# Changes to a minibinder against a Devosia HNH endonuclease

The target was an HNH endonuclease from Devosia.

Target sequence: MASANGDGFGDNPQGGFATGASLDVYEAIYRLVMTAYGYRCALTGEQFAPDTGLVHPHLEVVAIRPREAGGPLAIDNYLALEEHAARAFRFGHFVVEDDYRVVIRNPGAFHAGLRPHADGRLLVPAEQLFRPNPAYLAFHRAMPPGT

Starting binder sequence: RRRARIRRRIVRIFIKKVRRRLSKNRKNRQLAEELIIALELIIDDDDEEVLRFFRQLSRALAKILRLDEEEDEEEEE

Folding the sequences together gives this model.
Amino acid sequence: MASANGDGFGDNPQGGFATGASLDVYEAIYRLVMTAYGYRCALTGEQFAPDTGLVHPHLEVVAIRPREAGGPLAIDNYLALEEHAARAFRFGHFVVEDDYRVVIRNPGAFHAGLRPHADGRLLVPAEQLFRPNPAYLAFHRAMPPGT
Amino acid sequence: RRRARIRRRIVRIFIKKVRRRLSKNRKNRQLAEELIIALELIIDDDDEEVLRFFRQLSRALAKILRLDEEEDEEEEE
Repeated sequence: MASANGDGFGDNPQGGFATGASLDVYEAIYRLVMTAYGYRCALTGEQFAPDTGLVHPHLEVVAIRPREAGGPLAIDNYLALEEHAARAFRFGHFVVEDDYRVVIRNPGAFHAGLRPHADGRLLVPAEQLFRPNPAYLAFHRAMPPGT
Repeated sequence: RRRARIRRRIVRIFIKKVRRRLSKNRKNRQLAEELIIALELIIDDDDEEVLRFFRQLSRALAKILRLDEEEDEEEEE
């Protein structure tokens, strides 16, 4: 598949993070987020096999408040999402409330195989320090819809 | 360069202490080990935002180890 990275996070050290960002910073975030989410998509609950690389074939690490919108380098500003959920999130086709309830705003924009978890909630890490920060979730809800 | 060298030394001492505590605690071991790896990965970065991230990870690691050490934790919330 061609769009493996797509997030300003990819293999570009300067991509999704300011000029000081490095592959080591990317690796740190990747390892921590994937471990905290158990290699499981937060929207669908689908668990994938761990990967020894820095680019997972099915999961993406997605900033809740994007770097280009001033999102911080903070562990509670990231989700693990499978590629179609990641796209839907970045374009605002679903948003997340402070209690982690998922609100689908544009179901027609979802990839045909995308199946949100039946309980209607984001599946967040057990460790509270790694759970999405409500302030970043609120920022994401207020962002203009993507094009 | 001198700040990075001093920080590396401080972090190595911290990591040695952390590894001793980790060997005594079983809860959250995998996440604690990944935090240690992340700290080592970014130890040489002098960017201010990365330094703030480093401090955040250090606090997270310290909290996790304290939780692992206490059986029924006694601390204030």

All structures were predicted, and each outcome came from comparing modelled interfaces rather than from measurement.

## Helices 2 and 3 and a nearby loop

Round 1 made the changes E34D and L41F in binder helix 2, and the predicted outcome was a much less stable complex than with the starting design, the first reference. The shorter D34 hydrogen-bonded to target T35 but gave up the salt bridge to target R31. F41 kept target D24 and A28 but lost E27, and the binder shifted. Either change could have been responsible.

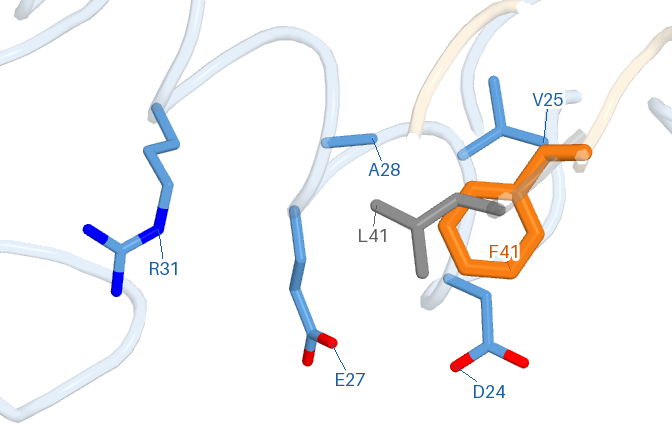
L41F beside target D24, E27 and A28, with the old side chain gray, the new one orange and target residues blue. Throughout, dashed lines are the polar contacts of just the one model drawn; the text counts only contacts that most of the models share.

In round 2, D45L, V50A and F53Y greatly weakened the modelled association relative to the reference. Binder loop residue D45 had grazed target S22 and V25, while in helix 3, V50 had rested on target V25 and F53 on target I29, L73, A74 and I75. The variant could not be placed reliably, so harm from a smaller side chain or an added hydroxyl on this nonpolar surface remained conjecture.

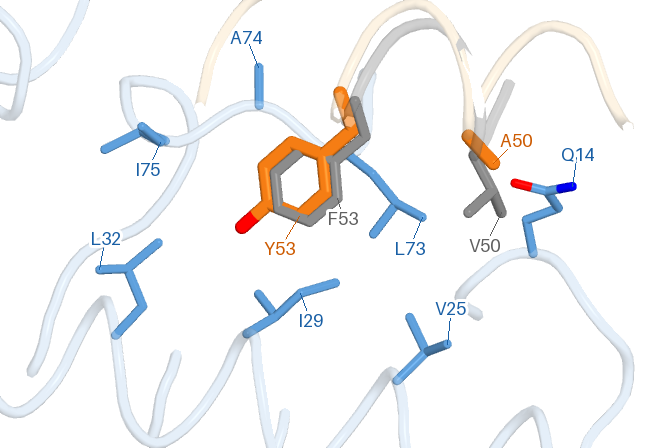
F53Y and V50A near target V25, I29, L73, A74 and I75.

Following E34Q in round 3, the binder was expected to bind about as tightly as the reference, and the change was not kept. Glutamine, similar in length but neutral, still lay against target R31 and T35, suggesting that the salt bridge was dispensable.

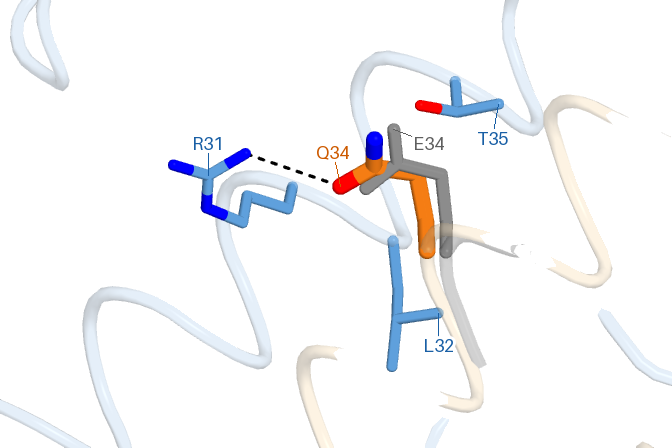
E34Q beside target R31, L32 and T35.

In round 4, the N28R variant's predicted engagement with the target intensified, and it became the reference. The loop asparagine had only brushed target E127, and arginine found no consistent partner. Binder E34 and I64 lost packing against target R31 and E127, respectively. A positive charge near E127 may have helped, but the contacts did not explain the gain.

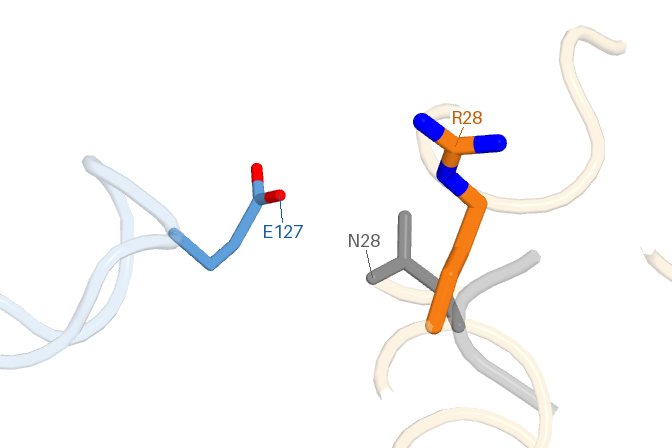
N28R near target E127.

## Contacts around target R31 and L73

Round 5 combined E34R, A38M and E49M, and the computed outcome was a strongly destabilized complex with no dependable binding geometry. Binder E34 and E49 had formed salt bridges with target R31 and R67, respectively, and the small A38 had sat against target A28 and L32. Charge repulsion, crowding and the loss of the R67 pairing were all plausible causes.

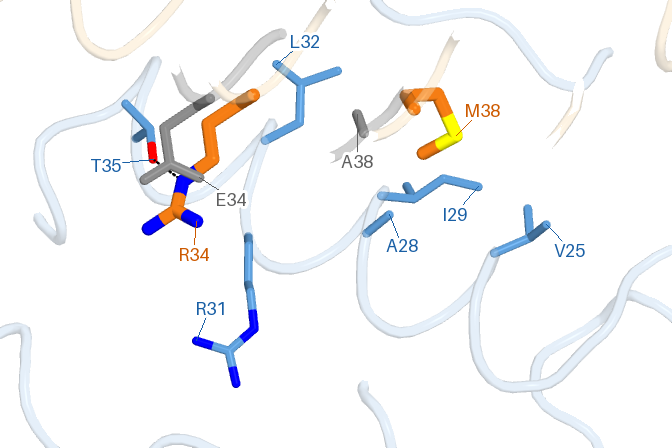
E34R and A38M near target A28, R31, L32 and T35.

Relative to the reference, L31F, I37R and E49T in round 6 sharply weakened the predicted association. Binder F31 reached further across the target, to L32, T35, A36 and I75, although it left E127. However, R37 put a positive charge beside target R31, where isoleucine had packed, and T49 lost both the salt bridge to target R67 and the hydrogen bond to the L73 backbone. These polar costs may have outweighed any added packing.

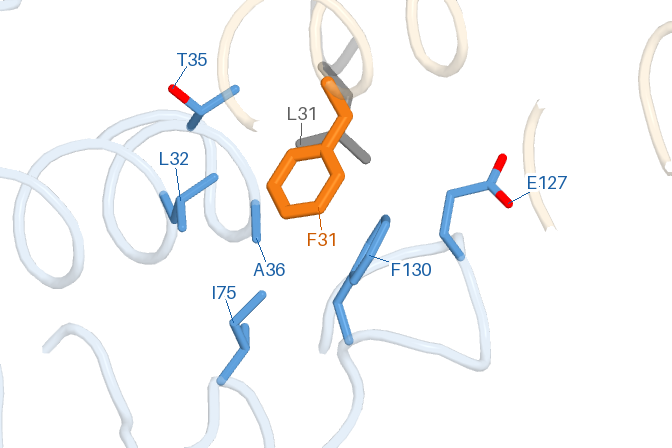
L31F among target L32, T35, A36, I75, E127 and F130.

Following R1S and F53L in round 7, the binder was predicted to bind more tightly, and both changes were carried forward. Position 1 had no lasting target contact in either form. L53 kept only target I29 among the ring's former partners, while binder Q56 gained packing with target I75 and a hydrogen bond to D76. The smaller leucine may have let helix 3 settle, although it was not tested alone.

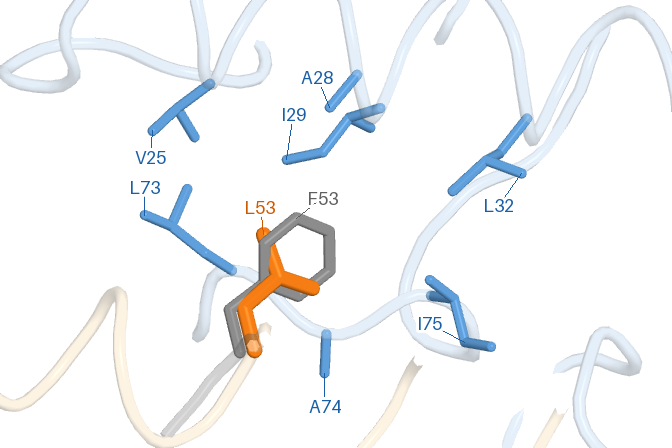
F53L near target I29, L73, A74 and I75.

## Contacts around target T35, E127 and L129

In round 8, the modelled engagement of the K17R, E34Q and R59F variant remained about steady, and the reference stood. Binder position 17 stayed out of the interface, and F59 lay against target L129, which arginine had only skimmed. Q34 kept target T35, but positions 34 and 37 both lost contact with target R31. These effects were either small or offsetting.

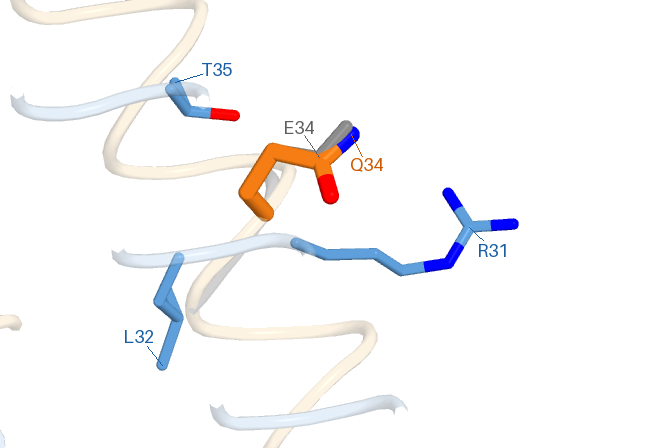
E34Q with target R31, L32 and T35.

Round 9 introduced V18A, Q30P and E34Q, and the predicted outcome was a more stable complex, which became the reference. Position 18 had no regular target partner, P30 loosened the contact with target T35, and Q34 retained it while again giving up R31. Binder K63 left target L129 and took over a salt bridge to target E127 that binder R28 had by then formed, and binder I42 reached target D24. Since E34Q had been neutral alone, the other changes probably contributed, perhaps with proline stiffening the early part of helix 2.

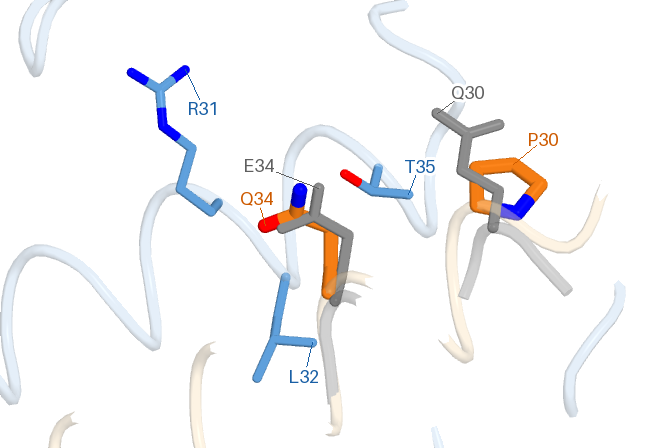
E34Q and Q30P beside target R31, L32 and T35.

## Nonpolar positions along helices 2 and 3

In round 10, L57I did not appreciably alter the predicted association relative to the reference and was not adopted. Isoleucine, which branches closer to the backbone, kept target L32 but lost I75, and binder Q56 lost its hydrogen bond to target D76. New packing between binder L53 and target L73 may have compensated.

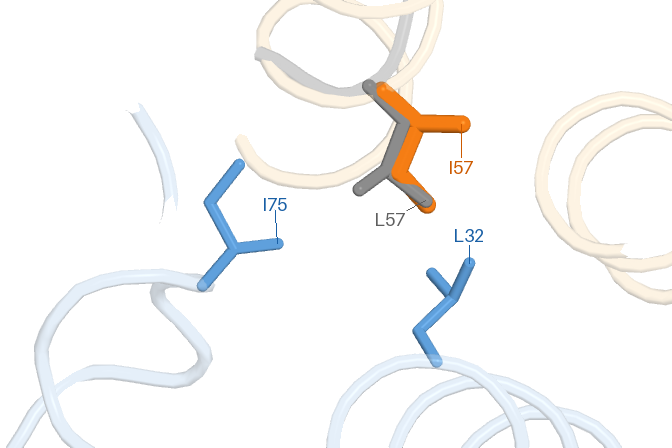
L57I beside target L32 and I75.

Following L41F and A60V in round 11, the binder was expected to bind less tightly. V60 touched target L129 as alanine had, whereas F41 kept target D24 and E27 but lost A28. Binder L35 also parted from target F130. As in round 1, the ring seemed a poorer fit than leucine, though neither round isolated it.

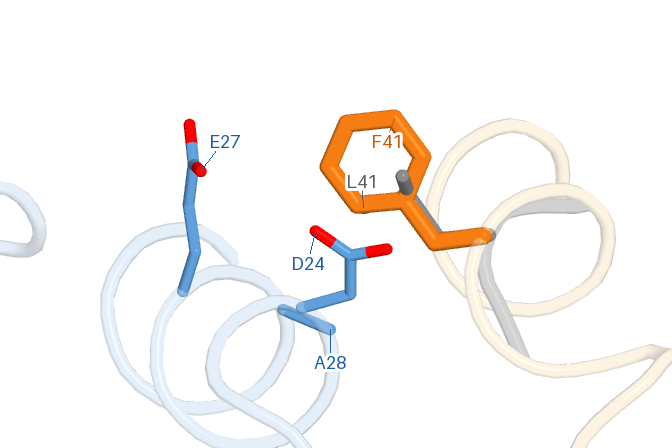
L41F against target D24, E27 and A28.

In round 12, the computed engagement of the L57I and E77Q variant held roughly steady, and neither change was kept. I57 again lost target I75 while binder L53 gained target L73. The binder's terminal position 77 made no persistent target contact, with or without its charge.

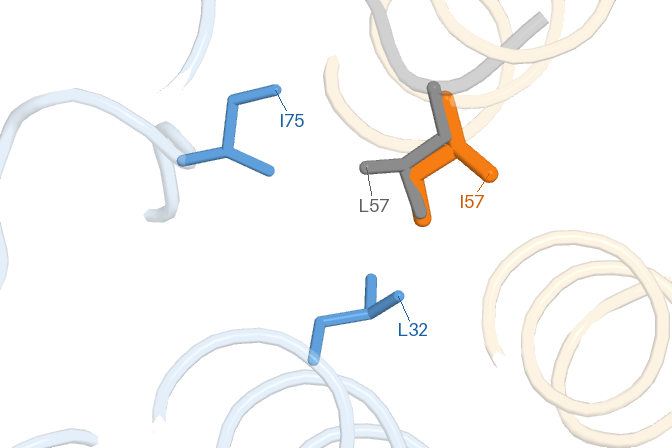
L57I with target L32 and I75.

The predicted outcome of L39I in round 13 was an essentially unchanged complex, so the reference remained. Neither side chain consistently met the target. The contacts of binder I42 with target D24 and binder Q56 with target D76 disappeared, suggesting that neither was essential.

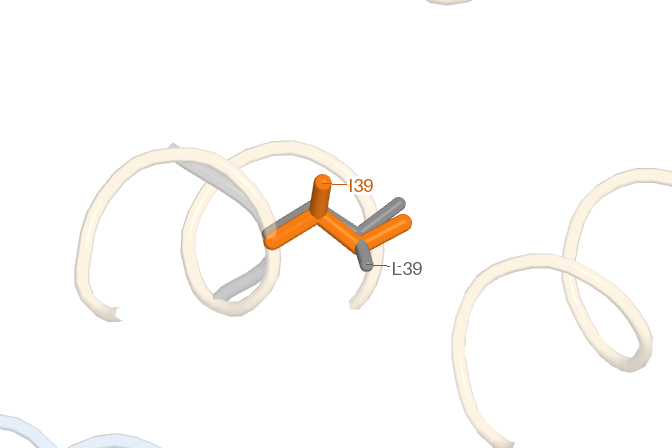
L39I, with no target residue close enough to be drawn.

## The surface near target L129 and F130

Relative to the reference, L31W, Q56I and I64K in round 14 greatly weakened the modelled association. The bulky W31 kept target E127 and F130 but lost T35 and A36, which the reference leucine contacted. I56 could not replace glutamine's hydrogen bonds to target D76 and the I75 backbone, and it also lost the packing against A74 and I75. K64 lost isoleucine's contact with target E127 despite its complementary charge, and the salt bridge from binder K63 broke. No single cause could be assigned.

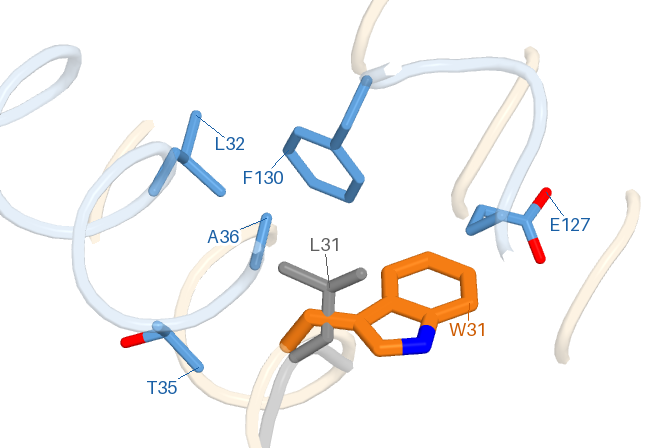
L31W near target T35, A36, E127 and F130.

Following R59H in round 15, the binder was predicted to bind about as tightly as the reference, which was retained. Histidine made fuller contact with target L129 than arginine had, while binder A60 lost its own. As in round 8, packing from position 59 brought no evident benefit.

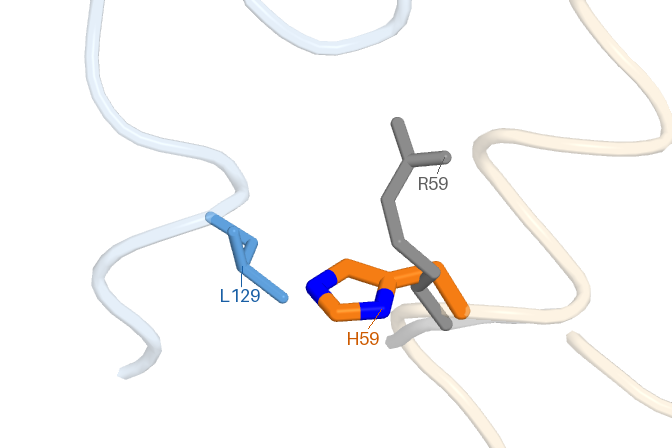
R59H beside target L129.

In round 16, the L31H and L41N variant's predicted engagement faded sharply. H31 kept target A36 and F130 but lost T35 and E127. N41 only grazed target D24, where leucine had covered D24, E27 and A28. The more polar side chains probably removed useful nonpolar packing at one or both sites.

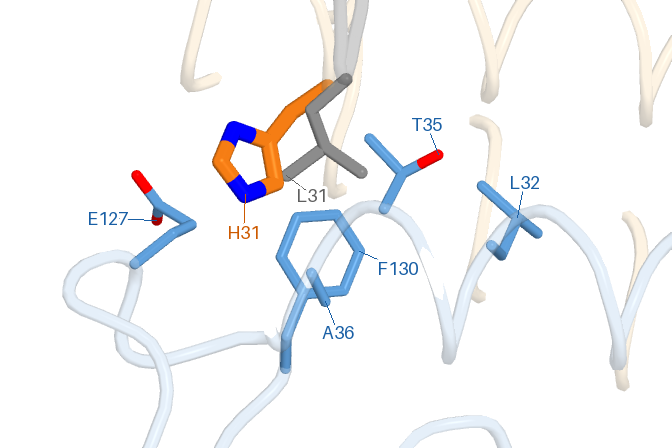
L31H near target T35, A36, E127 and F130.

## The whole interface

The best design came from round 9 and carried R1S, V18A, N28R, Q30P, E34Q and F53L. It was predicted to bind far better than the start, with a confidently modelled interface.

Final binder sequence: SRRARIRRRIVRIFIKKARRRLSKNRKRRPLAEQLIIALELIIDDDDEEVLRLFRQLSRALAKILRLDEEEDEEEEE

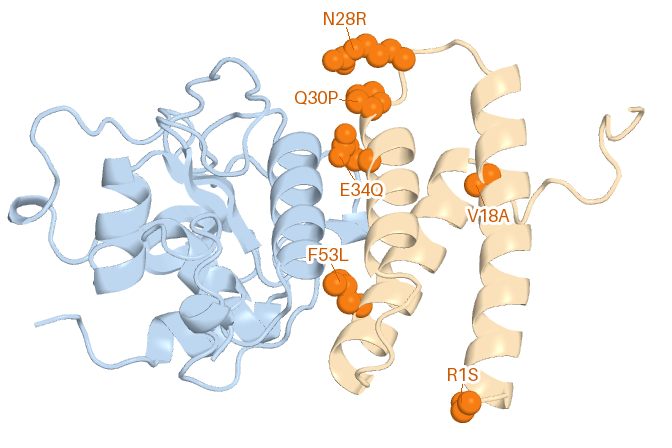
The final complex, with the target pale blue, the binder pale orange and side chains that differ from the start as orange spheres.

The predictions favored a largely aliphatic face on two binder helices. Helix 2 placed L31 and L35 against target F130, a small A38 against target A28 and L32, and L41 and I42 along target D24 to A28. Helix 3 placed V50, L53 and L57 on target V25, I29 and L32, respectively. The favored designs also kept polar partners: E49 for target R67 and the L73 backbone, Q56 for the target I75 backbone and, in the best design, K63 for target E127.

Binder position 34 accepted glutamate or glutamine, positions 39 and 57 accepted isoleucine, and position 59 was tolerant. On the evidence of combined changes only, the predictions disfavored aromatic or polar replacements for L31 and L41, positive charges facing target R31, and removal of the hydrogen-bonding side chains at binder positions 49 and 56.